# Designing a minibinder for a SET protein

An exposed protein backbone poses a chemical problem. Its polar groups are already bonded to water, so a binder that covers them must offer replacements, while also fitting the nonpolar side chains next door. This site on nuclear protein SET, from the Parcubacteria group, combines a glycine-rich loop with strands bearing aromatic and aliphatic residues.

Target sequence: MAYTCPKIEVRKSSIEGTGVFTKEAIEKEEIVCDFSGSKGYFFSLKERAEDLHEWNDYDIQVSDDLFFGATKDSELEICDYINHSCDPNCGINGSLKIVAMRTIAADEEITFDYAMSESHKFRLACGCKRTNCREVLTGDDWQIPELQRRYKGYFSQYLQDKIAVNHKK

Starting binder, 80 residues: SREELKREVRRLASKYEFSARFPGEIPIEAVLEIISQMYAIVRANPELFSEELREEVERLYRKFRGAVARGLSVAEAAAQ

Co-folded model of the target and the binder:
């Protein structure tokens, strides 16, 4: 099973459907979720395109060609319900951990920015309603210089590596 | 069921493959547990899994059991 910080729980979200919220303050760098023990699968971009029926809205990209996620409803865990925000309070450590980027107050929604992990081709209307909302999320968002600065050290490892290579030029 | 067992081995194999490709993401003790579960399933169900696959899983099991006993990392174990 995935590691789940005991402070978090699901609630109705103003962003989208169900979200994850904290009952107590979470400190900066505290691990909120670790998917390494989760029941999900690792699957390719091609498999994702072929097998994406009803259960694949809860996956996360972990490399240029690889995703991780549940393959059926019974594999969903609390951390799979974490929503996107353009003003997030969490980032990614390695490929499978979600960590607090700052102190998170009780009753805040736990969020991360899809730009931190996603680079495949997609377009998604954003409902986060933050003043800095990008309105449309895409697989190019990790390349935005402002986000690279703001989320430094909190991108999925494969994206941090790509950013590092680009900066050497 | 037969299909559930095949699906579980595929799931475990995907986690092993990820850990070998991205060492440091999953601790070696957890990787050994993944391999151990695959080994138990394929050994108990030889009619469902090719001899080639069963032998490969047994090789991985012996390799990683030894690596854990020697205090190696996933990267060091995968390099053997």
């Amino acid at each position: 099973m995935a590691y789940t910080c005991p402070k978090i729980e699901v609630r109705k979200s103003s962003i989208e459907g169900t979200g994850v919220f904290t009952k107590e303050a979470i400190e900066k760098e505290e691990i909120v979720c670790d998917f390494s023990g989760s029941k999900g699968y690792f699957f390719s971009l091609k498999e994702r395109a072929e097998d994406l029926h009803e259960w694949n809205d809860y996956d996360i990209q972990v490399s240029d060609d690889l995703f991780f996620g549940a393959t059926k409803d019974s594999e969903l865990e609390i951390c799979d319900y974490i929503n996107h925000s353009c003003d997030p309070n969490c980032g990614i450590n390695g490929s499978l951990k979600i960590v607090a980027m700052r102190t998170i107050a009780a009753d805040e929604e736990i969020t991360f920015d899809y730009a931190m992990s996603e680079s495949h081709k997609f377009r998604l209307a954003c409902g986060c309603k933050r003043t800095n909302c990008r309105e449309v999320l895409t697989g190019d968002d990790w390349q935005i210089p402002e986000l690279q600065r703001r989320y430094k050290g909190y991108f999925s490892q494969y994206l941090q590596d790509k950013i590092a290579v680009n900066h050497k030029k | 069921s037969r299909e559930e067992l095949k699906r579980e081995v595929r799931r475990l194999a995907s986690k092993y493959e990820f850990s070998a490709r991205f060492p440091g993401e999953i601790p070696i003790e957890a990787v050994l547990e993944i391999i151990s579960q695959m080994y138990a399933i394929v050994r108990a169900n030889p009619e469902l899994f090719s001899e080639e696959l069963r032998e490969e899983v047994e090789r991985l099991y012996r390799k990683f059991r030894g690596a854990v006993a020697r205090g190696l990392s996933v990267a060091e174990a995968a390099a053997q």

All structures and binding outcomes here are computer predictions, and none has been measured. Each step mutates the current lead, the best design so far, and is compared with it.

## The first helix and the loop after it

Step 1 combines Ser14Ile, in the binder's first helix, with Glu25Thr, in the following loop. Ser14 rests against the target's Phe42 and hydrogen-bonds to its backbone, while Glu25 lies on the target's Gly94 and Ser95, bonding to the latter. Predicted affinity is far lower, and no reliable binding arrangement emerges. Isoleucine lacks a hydroxyl and threonine has less reach than glutamate, so either could be responsible.

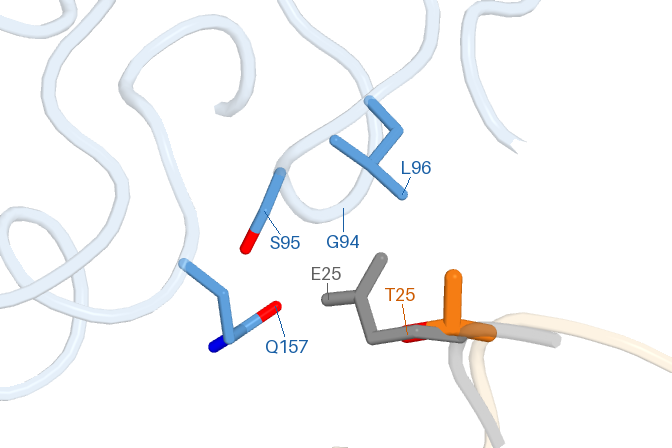
Glu25Thr near the target's Gly94, Ser95 and Leu96, overlaid on the earlier pose, with the old side chain gray, the new one orange and target residues blue. The close-ups each come from a single predicted structure, whose polar contacts are dashed; some don't hold up in repeat predictions, and the text doesn't count them.

Step 2 makes Phe18Tyr, changing a binder ring that sits against the target's Phe42, Val62 and Leu96. The modelled interaction gets much weaker, and the binder's placement becomes uncertain. A hydroxyl may be costly among these nonpolar groups, at least with the rest of the helix as it stands.

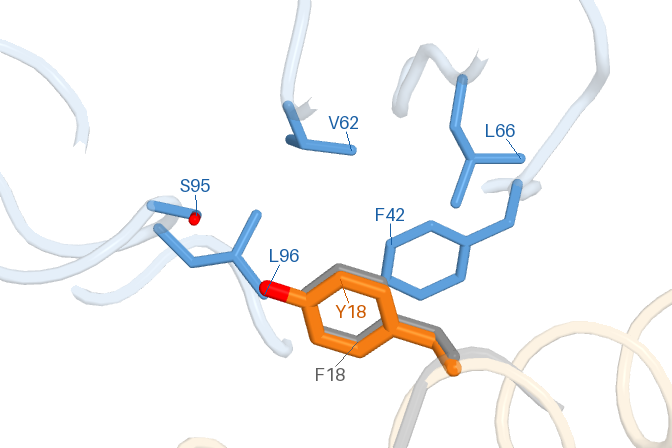
Phe18Tyr beside the target's Phe42, Val62 and Leu96.

Step 3 pairs Ser14Asp with Phe18Val, altering both the backbone bond to the target's Phe42 and the ring beside it. This variant is predicted to bind far more weakly, without a trustworthy pose. Aspartate may bury a charge and valine may leave a cavity, but the two effects cannot be separated.

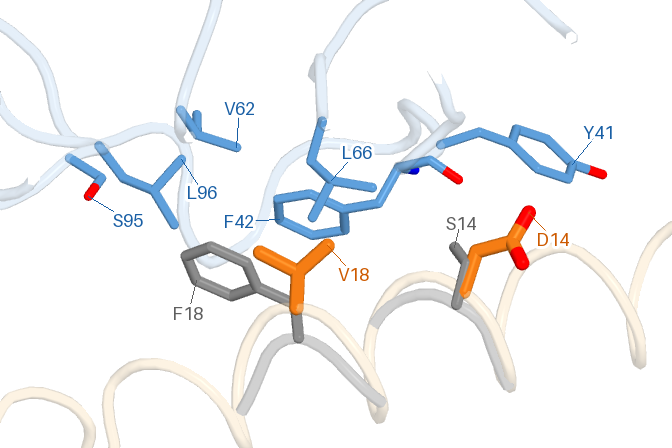
Phe18Val and Ser14Asp overlaid on the earlier pose, near the target's Tyr41, Phe42, Val62 and Leu96.

## The fourth helix

Step 4 introduces Ala78Leu at a binder position with no lasting target contact. Predicted affinity is essentially unchanged. Leucine does not engage the target either, which probably explains the indifference. The starting design remains the current lead.

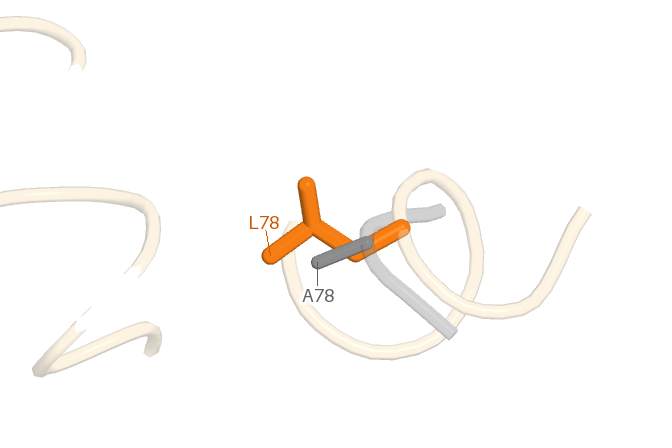
Ala78Leu, with no target residue near enough to draw.

## Facing the target's Ser36 to Phe42

Step 5 makes Arg11Val and Ser14Trp. The binder's Arg11 lies along the target's Lys39, Gly40 and Tyr41, and Ser14 meets Phe42. The pair is predicted to impair binding severely, leaving no dependable model of the complex. Valine may be too short for one place, or tryptophan too large for the other.

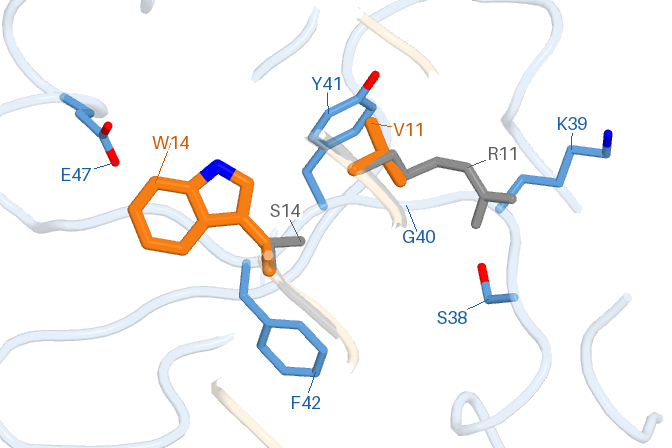
Arg11Val and Ser14Trp overlaid on the earlier pose, along the target's Ser38 to Phe42.

Step 6 tries Arg10His with Arg11Leu. Arg10 only grazes the target's Tyr41, whereas Arg11 spans Lys39 to Tyr41. Predicted affinity is lower, and the docking is uncertain. Losing the more involved Arg11 is a plausible cause, though it is not tested alone here.

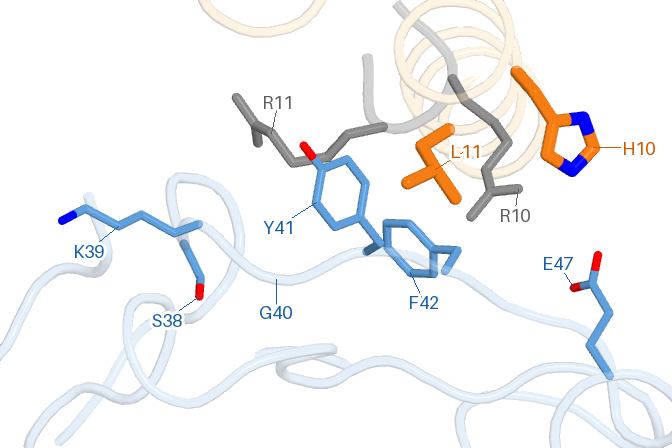
Arg11Leu and Arg10His near the target's Lys39, Gly40 and Tyr41.

Step 7 combines Lys15His with Phe18Tyr. The binder's Lys15 touches the target's Phe42 and hydrogen-bonds to the backbone of Ser36 and Ser38, while Phe18 meets Phe42, Val62 and Leu96. The modelled interaction gets stronger, and this variant becomes the current lead.

His15 nestles against the target's Gly37, Phe42 and Phe68 and bonds to the backbone of Ser38 and Gly40. Tyr18 keeps the old ring's partners and adds Leu66. Since Phe18Tyr alone fared badly, the credit points to histidine, whose ring can combine aromatic packing with hydrogen bonding. A mutation's effect can depend on its neighbors.

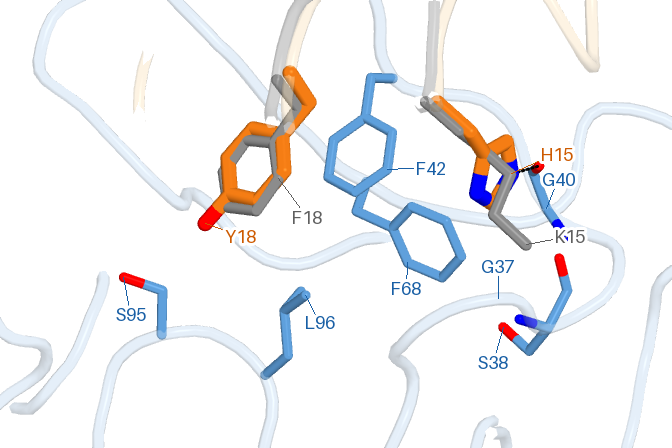
Lys15His and Phe18Tyr among the target's Gly37, Ser38, Gly40, Phe42, Phe68 and Leu96.

Step 8 makes Ser14His alone, replacing the hydroxyl that bonds to the backbone of the target's Phe42. The design is predicted to bind much more weakly, and no convincing pose is found. Every replacement tried here is larger than serine, which suggests a cramped space suited to a small polar group.

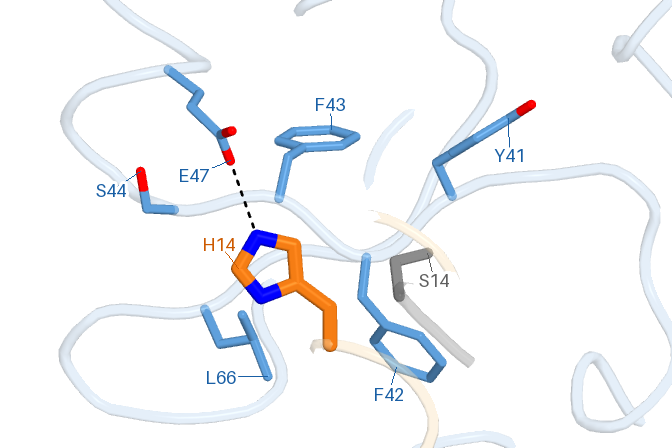
Ser14His beside the target's Tyr41, Phe42 and Phe43.

Step 9 reverses a charge with Arg10Glu, where the binder just brushes the target's Tyr41. The modelled interaction stays about the same, and the mutation is not kept. Glutamate makes similarly faint contact, so charge appears to matter little at this edge.

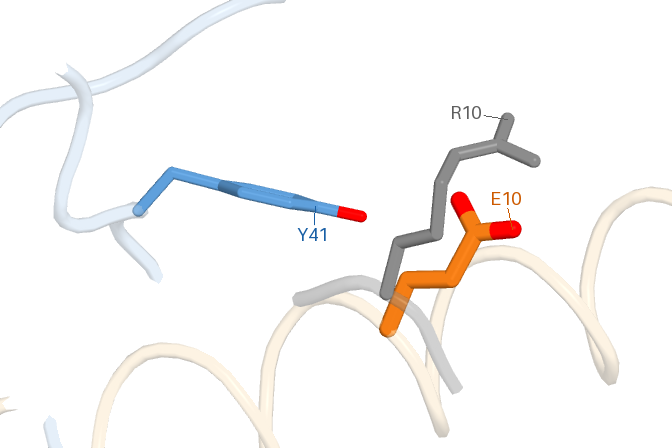
Arg10Glu next to the target's Tyr41.

Step 10 makes Arg7Lys. The binder's Arg7 lies against the target's Tyr41 and like-charged Lys72, hydrogen-bonds to Thr71 and forms a salt bridge with Glu75. It also shares a backbone hydrogen bond with Tyr41. The swap is predicted to impair binding. Lysine retains the salt bridge and the Tyr41 contacts, but loses the Thr71 bond and the packing on Lys72. Arginine's broad guanidinium group probably serves several partners better than a lone amine can.

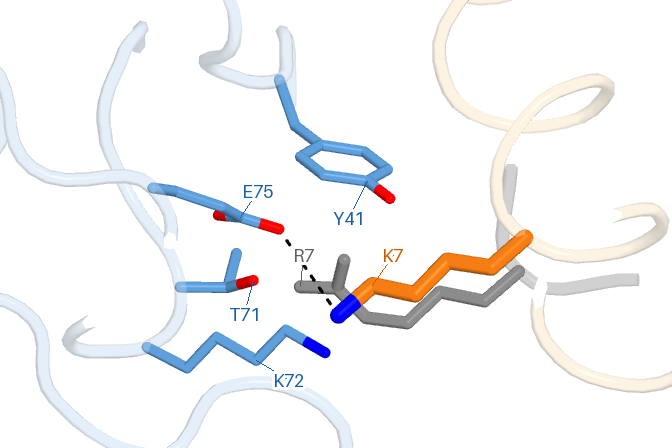
Arg7Lys among the target's Tyr41, Thr71, Lys72 and Glu75.

## The nonpolar patch and the second helix

Step 11 pairs Tyr18Phe with Ala40Ser. Tyr18 contacts the target's Phe42, Val62, Leu66 and Leu96, while the binder's Ala40, in its second helix, has no stable target partner. Predicted affinity is higher, and both mutations join the current lead. Phe18 keeps the same neighbors and Ser40 stays out of contact. Shedding a hydroxyl in a nonpolar patch would agree with step 2, but an indirect effect of Ser40 cannot be excluded.

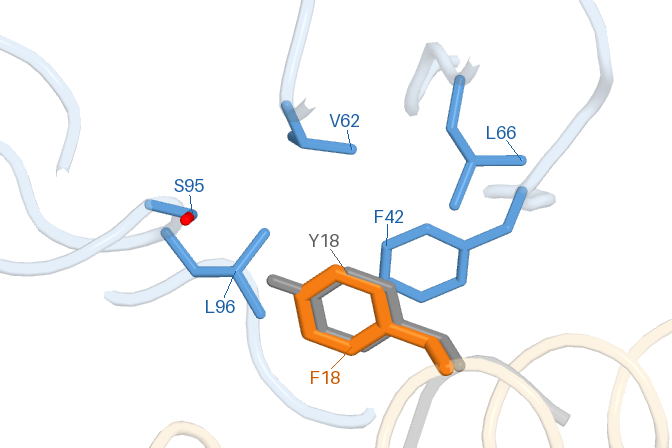
Tyr18Phe against the target's Phe42, Val62, Leu66 and Leu96.

Step 12 makes Ala30Val, where the binder's second helix touches the target's Met1. The variant is predicted to bind more tightly and takes over as the current lead. Val30 has the same partner, so the gain may come from its larger nonpolar surface fitting the methionine more snugly.

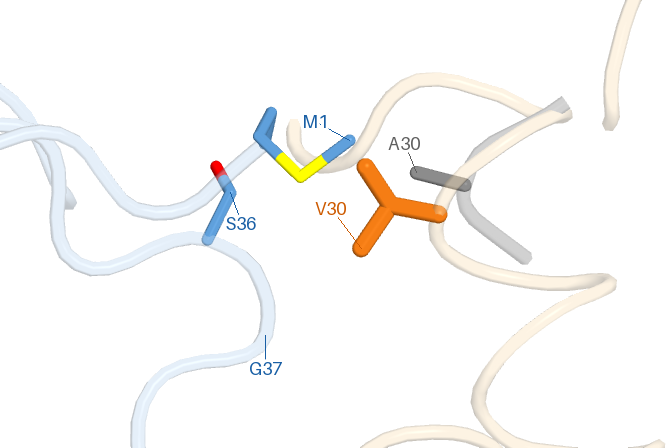
Ala30Val near the target's Met1, Ser36 and Gly37.

## The binder's loop and the first helix's contact face

Step 13 combines Glu25Phe with Glu33Ala. Glu25 covers the target's Gly94 and Ser95 and bonds to both the side chain and backbone of Ser95, while Glu33 scarcely reaches Met1. The modelled interaction gets far weaker. Phe25 lies on Gly94, Ser95 and Gln157 without those bonds, and Ala33 makes no sustained contact. The binder's Ile26 gains contact with the target's Phe42, but Arg11 loses a backbone hydrogen bond with Tyr41. Extra packing seems a poor trade for the polar links, although neither mutation is isolated.

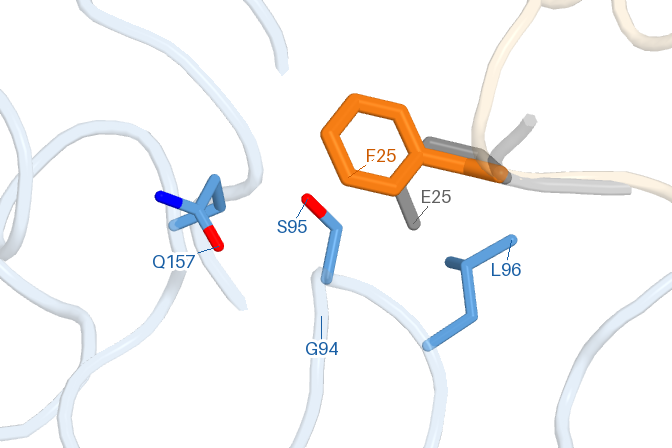
Glu25Phe beside the target's Gly94, Ser95 and Gln157.

Step 14 makes Arg11Ile. In the current lead, Arg11 stretches along the target's Lys39 to Tyr41, bonds to the backbone of Ser38, Lys39 and Gly40, and shares a backbone hydrogen bond with Tyr41. Predicted affinity is much lower. Ile11 only packs against Tyr41, and the binder's Arg7 loses its packing on that ring. A nonpolar side chain cannot satisfy the loop's backbone, which would also fit the results with valine and leucine.

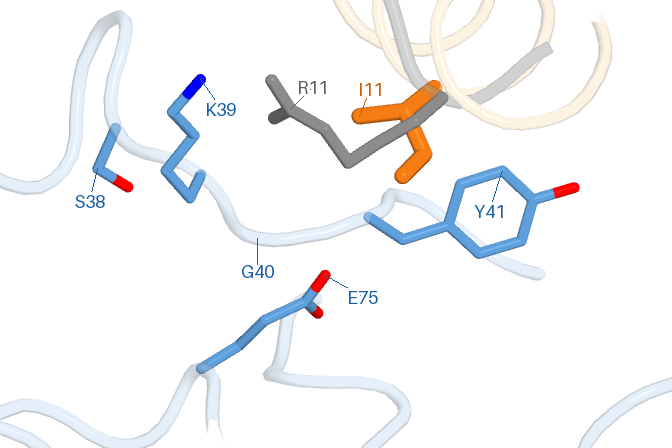
Arg11Ile along the target's Ser38, Lys39, Gly40 and Tyr41.

Step 15 pairs His15Lys with Pro27Tyr. His15 contacts the target's Gly37, Phe42 and Phe68 and the backbone of Ser38 and Gly40, while the loop residue Pro27 skims Met1 and Ser36. Together they are predicted to impair binding greatly. Lys15 bonds to the backbone of Ser36 and Ser38 and touches Phe42, but gives up Gly37, Gly40 and Phe68. Tyr27 finds no lasting partner, and Arg11's backbone bond with Tyr41 disappears. This supports histidine's value, though removing proline may also loosen the binder's loop.

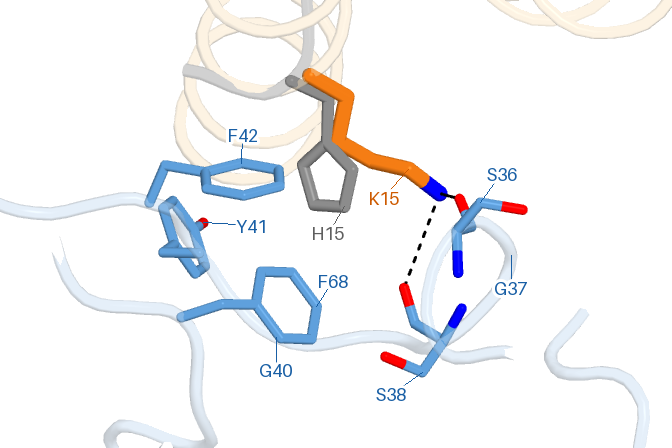
His15Lys near the target's Ser36 to Gly40, Phe42 and Phe68.

Step 16 makes Glu25Arg and Glu33Pro, changing the binder's link to the target's Gly94 and Ser95 and its slight contact with Met1. The design is predicted to bind more weakly. Arg25 still bonds to Ser95 and reaches Gln157, but loses Gly94 and the Ser95 backbone, and Pro33 has no steady partner. Arg11's backbone bond with Tyr41 and Phe18's contact with Leu96 also go. Arginine cannot accept hydrogen bonds as glutamate does, and proline may distort the second helix, so either could contribute.

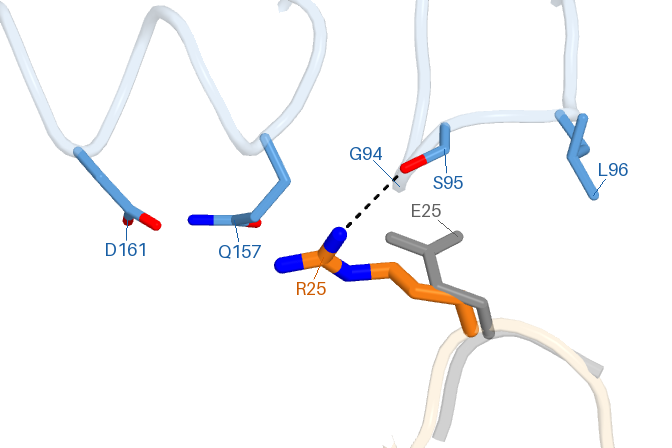
Glu25Arg near the target's Gly94, Ser95, Gln157 and Asp161.

Step 17 combines Arg7His with Phe18Trp. Arg7 engages the target's Tyr41, Thr71, Lys72 and Glu75, and Phe18 sits on Phe42, Val62 and Leu96. The modelled interaction gets much weaker. His7 keeps these partners, with a hydrogen bond replacing the salt bridge to Glu75, and Trp18 adds Leu66 and Ser95. However, Arg11 loses its backbone bond with Tyr41, and Glu25 slips off Gly94. The lost charge pairing or the bulkier ring may be responsible; touching more residues does not guarantee a better fit.

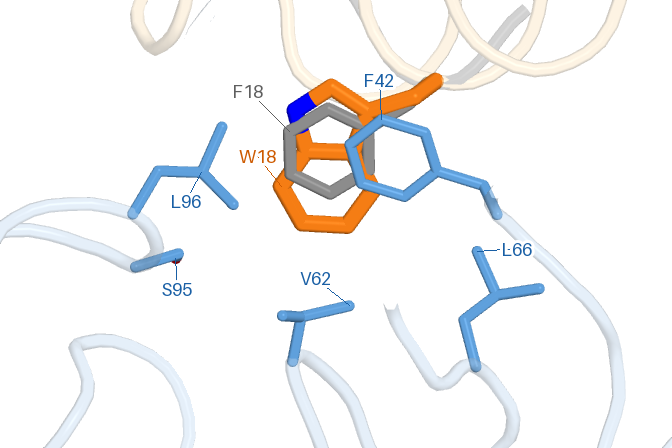
Phe18Trp against the target's Phe42, Val62, Leu66, Ser95 and Leu96.

## What this target wants from a binder

The best design is the lead from step 12, carrying Lys15His, Ala30Val and Ala40Ser. Its interface is modelled with confidence, and its predicted affinity is far higher than that of the starting design.

Final sequence: SREELKREVRRLASHYEFSARFPGEIPIEVVLEIISQMYSIVRANPELFSEELREEVERLYRKFRGAVARGLSVAEAAAQ

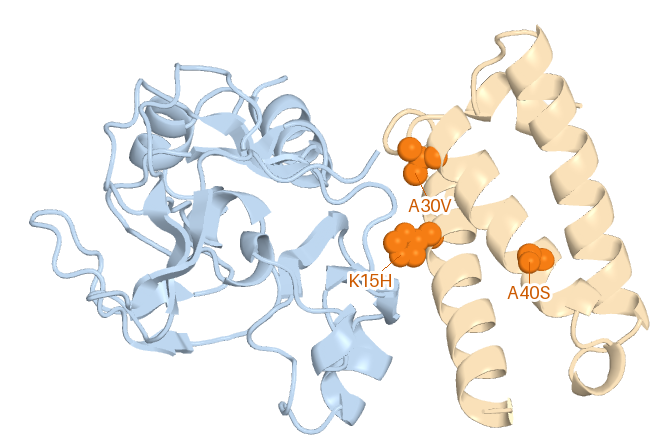
The final complex, with the target pale blue, the binder pale orange and side chains that differ from the start as orange spheres.

The predictions favor a first helix that pairs with the target's exposed backbone: Arg11 along Ser38 to Tyr41, a small Ser14 at Phe42, and His15 bonding to the loop while packing on Phe42 and Phe68. They also favor the binder's Arg7 for reaching the target's Thr71 and Glu75, and Glu25 for bonding to Ser95. Nonpolar side chains suit binder position 18, where phenylalanine covers the target's Phe42, Val62 and Leu96, and position 30, where valine meets Met1. The binder's Arg21, Phe22 and Ile26 add contacts with the target's Asp65, Ser63 and Leu96, respectively, but their importance is untested.

The same predictions argue against nonpolar residues at binder position 11, bulk at 14 and lysine at 7. With less certainty, since the mutations came in pairs, they also discourage replacing Glu25 or putting valine or tryptophan at 18. Positions 10 and 78 tolerate the single substitutions tried, with no predicted gain.